Fitting a helical minibinder to a CdiI immunity protein

A surface that mixes carboxylates and amides with nonpolar side chains poses a chemical problem: a partner must cover the nonpolar groups while compensating the polar ones for the water they lose. The site considered here, formed from loops and adjoining helices of a CdiI immunity protein domain-containing protein from Pseudomonadota, was of this kind.

The target sequence was: MFFDEFDAFLDDLNNNPVTDEWYMSNFVDEHIKVLESYEAFNILKQFITYMIEKYDENSEYEIVEALRYLKLQSNTSEQFYSDEQKGKILELYQQEHSKMSLPEIL

The 73-residue minibinder began as: MEELRREIEETIEEKIEEVGLSEELKEEGRELGEQILEVLILAAERGTLTEEWMFAKLKKFGAALKKIKEENQ

Folding the sequences together gives this model.
């Protein structure tokens, strides 16, 4: 459910890049901030796998922002990824925004 | 603002050339690029533009150009 909406969101942006500056905050408000913390945590764990398997350099910014807000919504201090997954994510996500953001999130 | 506009315009043209659109499709690509430029400049005027999402938007512009090429080859 969440991943179908996120896939549709990314596909729409890659086909229709002319959006205002609120596009990501709107997605977050509508699909992430409505989650209970336990729901956000369960999705967060699945999202780690998604980030690795569905890497798309054209959507890297939105993928990292979705990770950030899922973690915040989960309200967790519990680790949600393996060392192997972290290594793969850092290897794939090397755009400047990712390098600035991922140390704060992971 | 004048420097920012020029930088964005140069990036837009670079992406159009990188994709390798036919001359007919280059006009479509430039029309899309003008729309992207306007969105970015308006955000800059409002004080809401960050470098990170500007680059993200321009990257999506490149992806849209590739799709235009693929759908019309």
């Amino acid at each position: 459910m969440f991943f179908d909406e996120f896939d549709a969101f990314l596909d729409d942006l890659n086909n229709n890049p002319v959006t205002d500056e609120w596009y990501m905050s709107n997605f977050v408000d509508e699909h992430i901030k409505v989650l209970e913390s336990y729901e956000a945590f369960n999705i967060l764990k699945q999202f780690i796998t998604y980030m690795i398997e569905k890497y798309d350099e054209n959507s890297e910014y939105e993928i990292v922002e979705a990770l950030r807000y899922l973690k915040l919504q989960s309200n967790t201090s519990e680790q949600f990824y393996s060392d192997e997954q972290k290594g793969k994510i850092l290897e794939l996500y090397q755009q400047e925004h990712s390098k600035m953001s991922l140390p704060e999130i992971l | 603002m004048e420097e920012l506009r020029r930088e964005i315009e140069e990036t837009i043209e670079e992406k159009i050339e990188e994709v390798g659109l036919s001359e007919e499709l280059k006009e479509e690509g430039r029309e899309l690029g003008e729309q992207i430029l306007e969105v970015l400049i308006l955000a800059a005027e409002r004080g809401t533009l960050t470098e990170e999402w500007m680059f993200a938007k321009l990257k999506k512009f490149g992806a849209a150009l590739k799709k235009i090429k693929e759908e019309n080859q």

All structures and effects described here came from computation, and none from experiment. In the starting model, binder helices 2 and 3 met the target loop from P17 to W22, and helix 3 also reached target residues around Y61 and Q95. Each variant was compared with the parent sequence, meaning the best design up to that point.

With E52K, K59R and F61I, all in helix 3, the predicted interface was worse than the parent's. Binder E52 had rested against target Y61 and H97, binder K59 against target E57, N58 and Q95, and binder F61 had grazed target P17. The variant could not be placed reliably on the target, and no single change could be blamed.

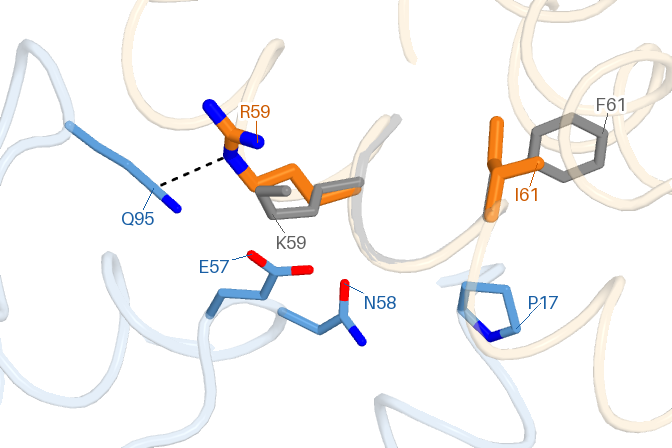
K59R and F61I are shown with old side chains in gray, new ones in orange, and target P17, E57, N58 and Q95 in blue. The close-ups each come from a single predicted structure, whose polar contacts are dashed; the text goes by what most predictions agree on, which may be fewer bonds.

Compared with the parent, the binder carrying K57V showed a gain in predicted affinity. This helix 3 lysine had hydrogen-bonded to target T19 and the backbone of target P17, whereas valine made no lasting contact. Binder K59 gained a salt bridge to target E57, and binder K60 lost a hydrogen bond to target N14. Perhaps the bonds from position 57 had not repaid the cost of stripping water from a charged group. K57V was carried forward.

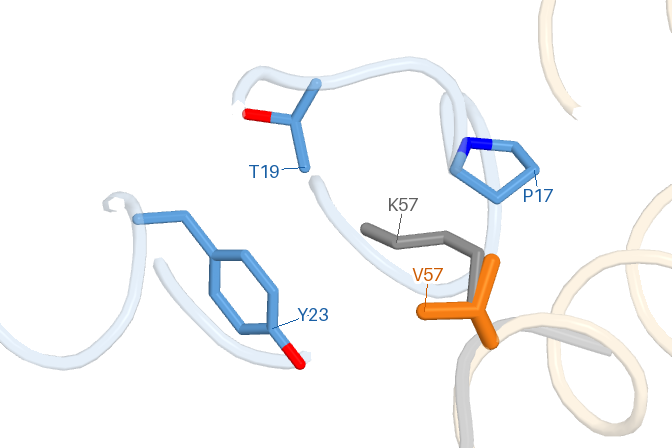
K57V is shown beside target P17, T19 and Y23.

The combination E9R, E27K and V57K was flagged for a predicted loss of affinity. Binder positions 9 and 27, in helices 1 and 2, had no persistent contact before or after. The restored lysine recovered both hydrogen bonds, which fitted the idea that they came at a net cost, although the accompanying charge reversals could also have contributed.

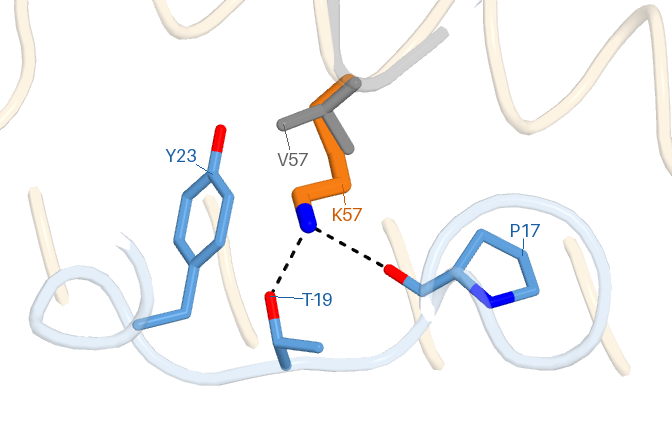
V57K is shown with target P17, T19 and Y23.

With Q35A, F55N and K59I, affinity was expected to fall sharply. Binder Q35 had touched target V18, binder F55 had lain against target Q95, and binder K59 had formed a salt bridge with target E57. No dependable binding arrangement emerged. Losing an aromatic surface and a complementary charge, or shortening the glutamine, could each have mattered.

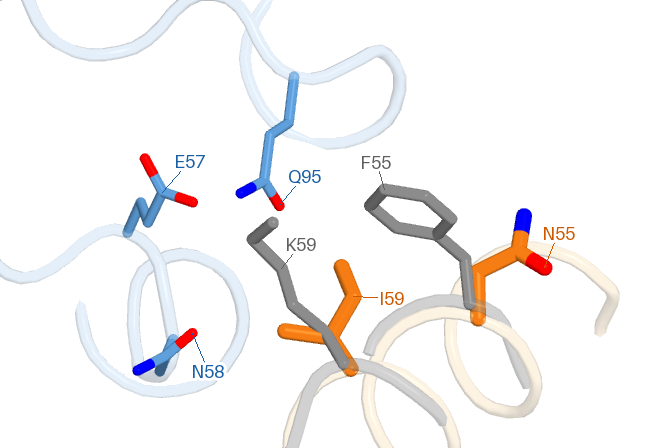
K59I and F55N are shown near target E57, N58 and Q95.

A63L was evaluated for its effect on binding, and the prediction was unfavorable. In helix 3, leucine kept alanine's contact with target N58 and also reached target N14. However, binder T48 lost its hydrogen bond to target E21, and binder F55 and K59 lost packing against target Q95 and E57, respectively. The extra bulk may have shifted how this parent sat on the target.

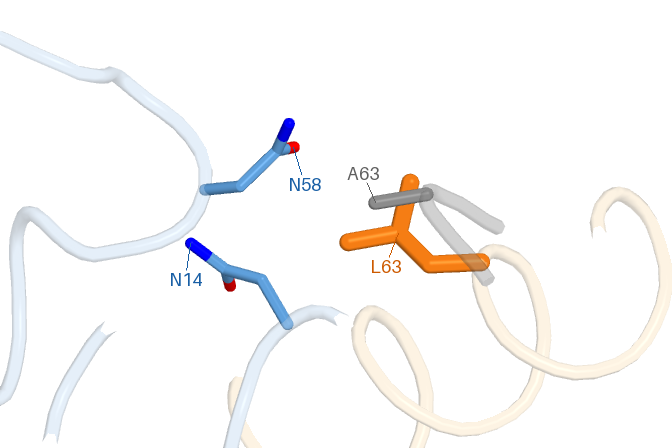
A63L is shown beside target N14 and N58.

Introducing A43R, F55N and A63S gave much looser predicted binding. Binder A43, in helix 2, had only brushed target E21, while binder F55 and A63 had met target Q95 and N58. Arginine near a glutamate might seem attractive, but there was no reliable complex in which to look for that pairing or separate the changes.

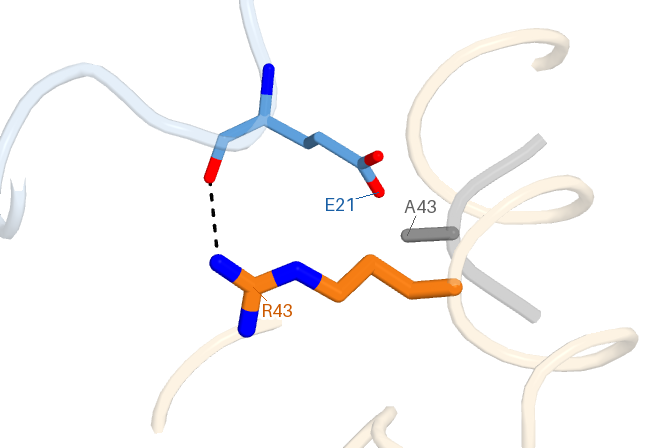
A43R is shown near target E21.

The modelled interface for V39F, A43R and F61Y was far worse than the parent's. Binder V39, in helix 2, had sat against target T19, and binder A43 and F61 lay just within reach of target E21 and P17. All three side chains grew, so crowding of the target loop was plausible, though the variant's placement was too uncertain to show it.

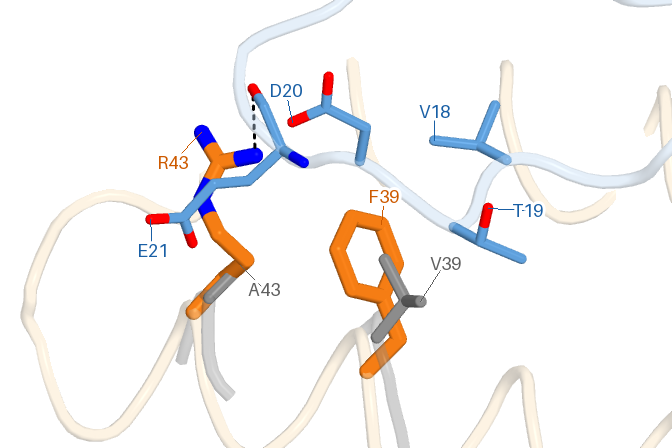
V39F and A43R are shown along target V18, T19, D20 and E21.

Relative to the parent, the binder carrying Q35M showed a large loss of computed affinity. The helix 2 glutamine had contacted target V18, and with methionine no convincing complex formed. A nonpolar replacement might have been expected to suit a valine neighbor, so that contact did not explain the result.

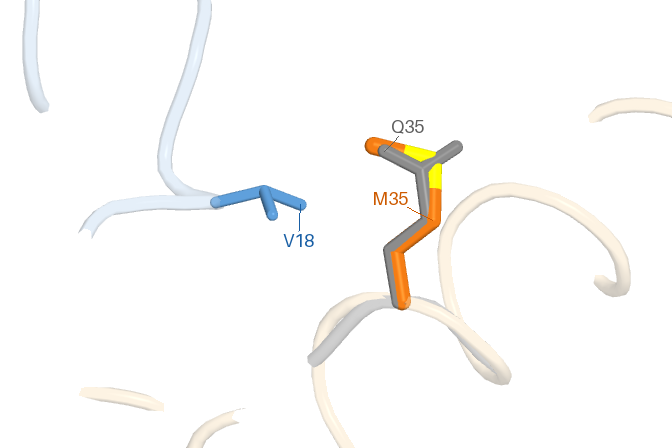
Q35M is shown near target V18, with the variant overlaid on the earlier design's pose.

W53K was flagged for a large predicted loss of affinity. From helix 3, the tryptophan had spanned target E21, Y23 and Y61 and hydrogen-bonded to Y23. The lysine variant had no well-defined position on the target. Positive charge, even on this acidic surface, apparently could not replace a broad, rigid ring carrying its own hydrogen-bond donor.

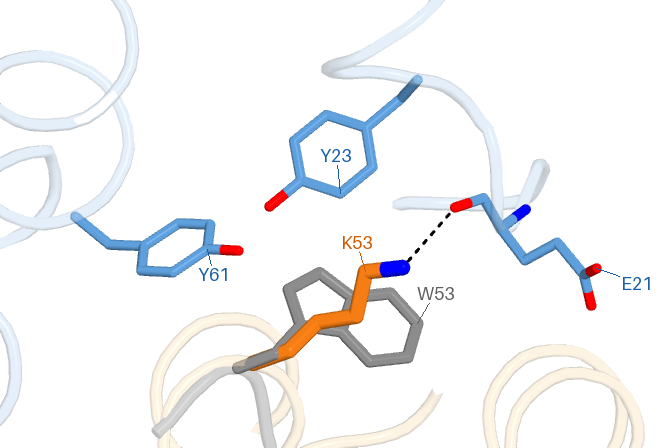
W53K is shown among target E21, Y23 and Y61.

With E9R, E27K and T48H, affinity was expected to increase. Histidine in the binder loop preserved threonine's hydrogen bond to target E21, binder V39 gained contact with target D20, and binder positions 9 and 27 stayed out of the interface. The ring may have fitted better, or the added positive charge may have suited the acidic target, but neither effect was isolated. All three changes entered the parent sequence.

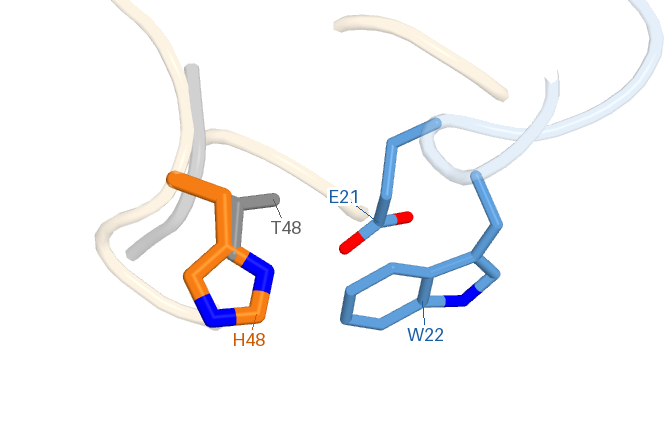
T48H is shown beside target E21 and W22.

I36K, A43K and A63L were assessed together, and the predicted effect on binding was strongly unfavorable. Binder I36, A43 and A63 had met target P17, E21 and N58, respectively, and the new contacts could not be established. Placing a charge against the nonpolar proline ring was one possible cause, alongside added bulk at both alanines.

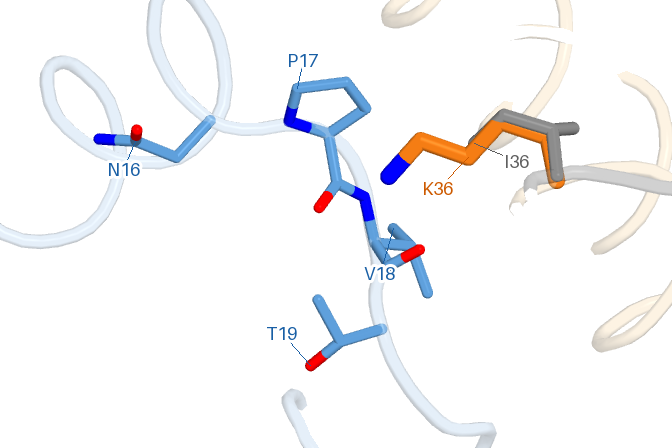
I36K is shown near target N16, P17, V18 and T19, with the variant overlaid on the earlier design's pose.

Introducing K60R left predicted binding about steady. Arginine in helix 3 retained lysine's packing against target L13, its hydrogen bond to the target N58 backbone and its salt bridge with target E62. Additional hydrogen bonds to target N14 and S59 brought no clear benefit, possibly because they replaced bonds to water or were offset by rearranged packing around target V18. The parent kept lysine.

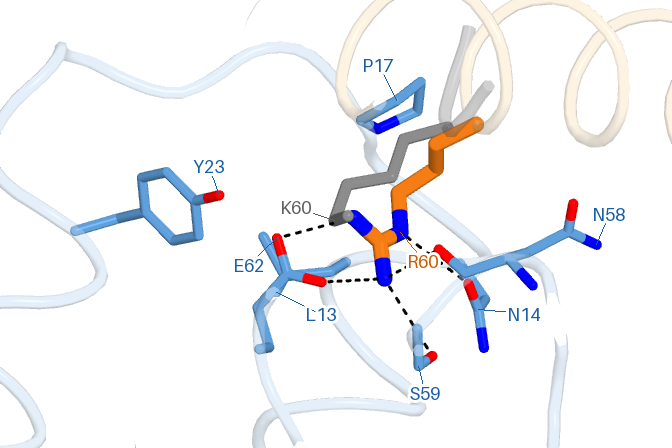
K60R is shown among target L13, N14, N58, S59 and E62.

The predicted interface for W53Q was far poorer than the parent's. No trustworthy complex remained once the ring against target E21, Y23 and Y61 was gone. Neutral glutamine can donate a hydrogen bond yet fared as lysine had, suggesting that this position depended on tryptophan's size and shape.

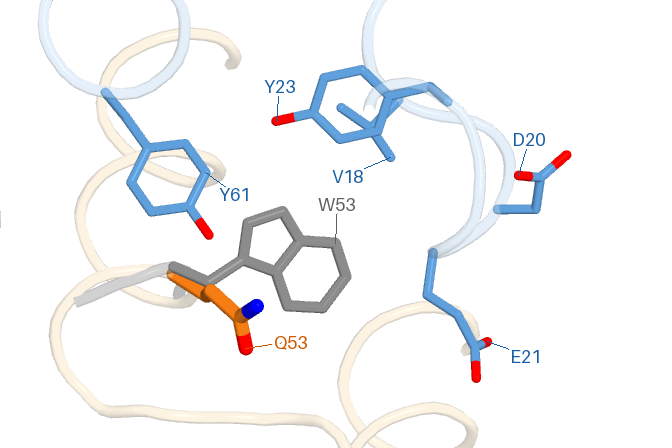
W53Q is shown near target E21, Y23 and Y61, with the variant overlaid on the earlier design's pose.

Against the parent, the binder carrying F55E showed a large drop in predicted affinity. The helix 3 phenylalanine had leaned on target Q95, whereas glutamate found no stable partner, and binder K59 lost packing against target E57. The change probably both removed useful surface and brought an unwelcome negative charge toward an acidic protein.

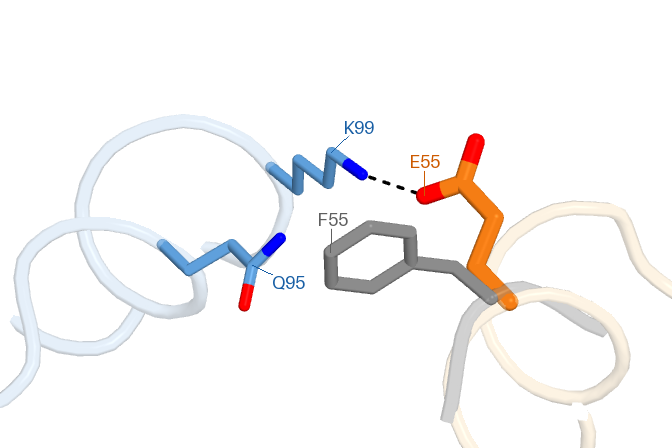
F55E is shown beside target Q95 and K99.

V57K, made alone, was flagged for a large loss of computed affinity. In this parent the valine touched target V18. Lysine again hydrogen-bonded to target T19 and the P17 backbone, but both it and binder V39 lacked the earlier packing against target V18. This isolated the preference at binder position 57, where a compact nonpolar group seemed to suit the target loop better than a charged donor.

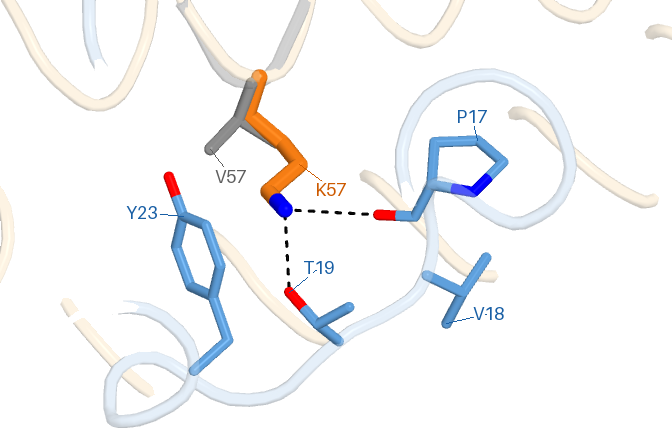
V57K is shown with target P17, V18, T19 and Y23.

With E52D and A64L, affinity was predicted to rise. Binder E52 had lain against target E96, H97 and M100, while the shorter aspartate concentrated on H97 and hydrogen-bonded to it. Farther along helix 3, alanine had scarcely reached target N14, but leucine covered target N15, N16 and P17. Either the new polar bond or the broader packing could have accounted for the gain. Both changes were carried forward.

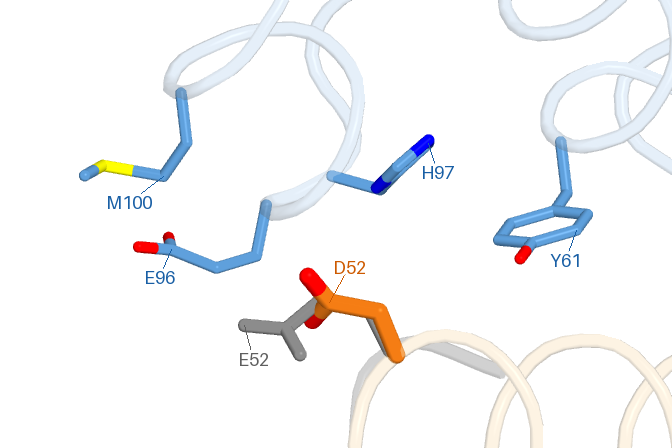
E52D is shown near target Y61, E96, H97 and M100.

V39H and L64T were evaluated as a pair, and the binding prediction was strongly unfavorable. Histidine still met target V18 and T19 but exchanged E21 for D20. Threonine bonded to the target N14 backbone and kept target P17, while giving up N15 and N16. Binder W53 also lost its hydrogen bond to target Y23, and binder V57 its contact with target V18. One or both polar replacements may have disturbed the fit around the target loop.

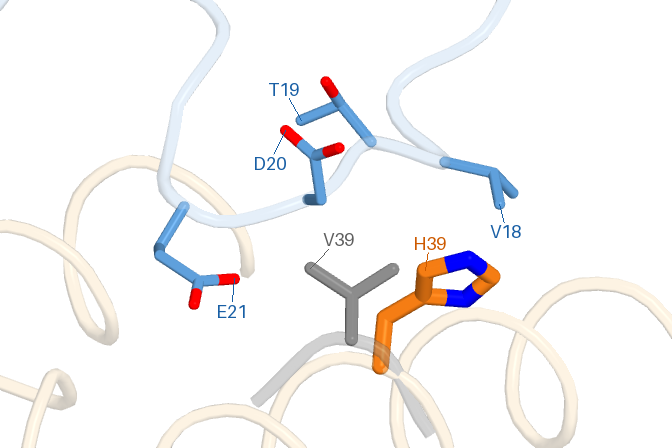
V39H is shown along target V18, T19, D20 and E21.

Introducing D52P and A63L left modelled binding essentially unchanged. Proline rested against target Y61 and H97 without aspartate's hydrogen bond, and leucine again reached target N14 and N58, while binder I36 lost touch with target P17 and V18. Proline may have been tolerated because it lay near the start of helix 3. Since A63L alone had fared worse in an earlier parent, compensation or the altered background may have mattered. Neither change was retained.

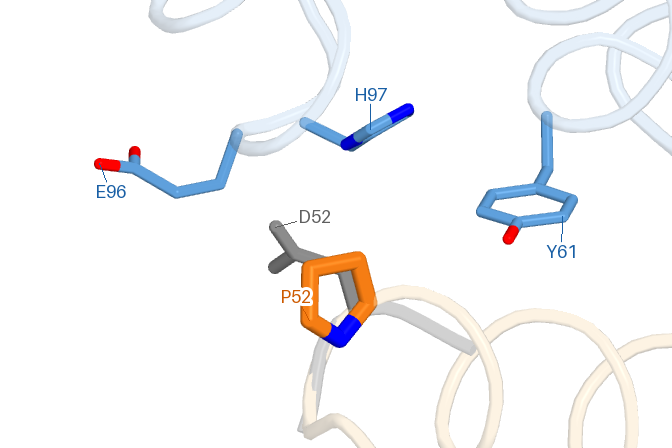
D52P is shown beside target Y61, E96 and H97.

The best design overall carried E9R, E27K, T48H, E52D, K57V and A64L. Its interface was modelled with confidence, and it was predicted to bind far better than the starting design.

Its sequence was: MEELRREIRETIEEKIEEVGLSEELKKEGRELGEQILEVLILAAERGHLTEDWMFAVLKKFGALLKKIKEENQ

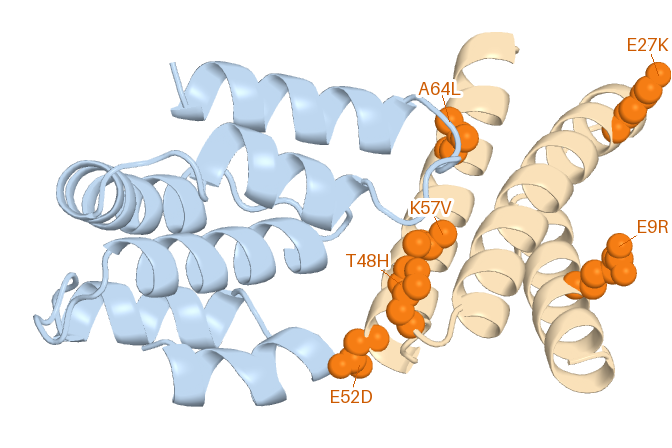
The whole final complex is shown with the target in pale blue, the binder in pale orange, and side chains that differ from the start as orange spheres.

Taken together, the predictions favored aliphatic side chains around the target loop from N15 to E21, supplied by binder L32, I36, V39, V57 and L64. Single changes supported valine at binder position 57, tryptophan at 53 against target Y23 and Y61, phenylalanine at 55 near target Q95 and, for unclear reasons, glutamine at 35. Polar partners completed the interface: binder R46 and H48 for target E21, lysine or arginine at binder position 60 for target E62, and binder K67 for target N15. Binder D52 paired with target H97, although its hydrogen bond appeared dispensable, and D52, H48 and L64 were each favored only as part of a group of changes.

The predictions argued against lysine at binder position 57, glutamate at 55 and removal of the ring at 53. Less directly, they disfavored bulky or charged replacements at binder positions 36, 39 and 43. Overall, they favored preserving close packing over adding hydrogen bonds at its expense.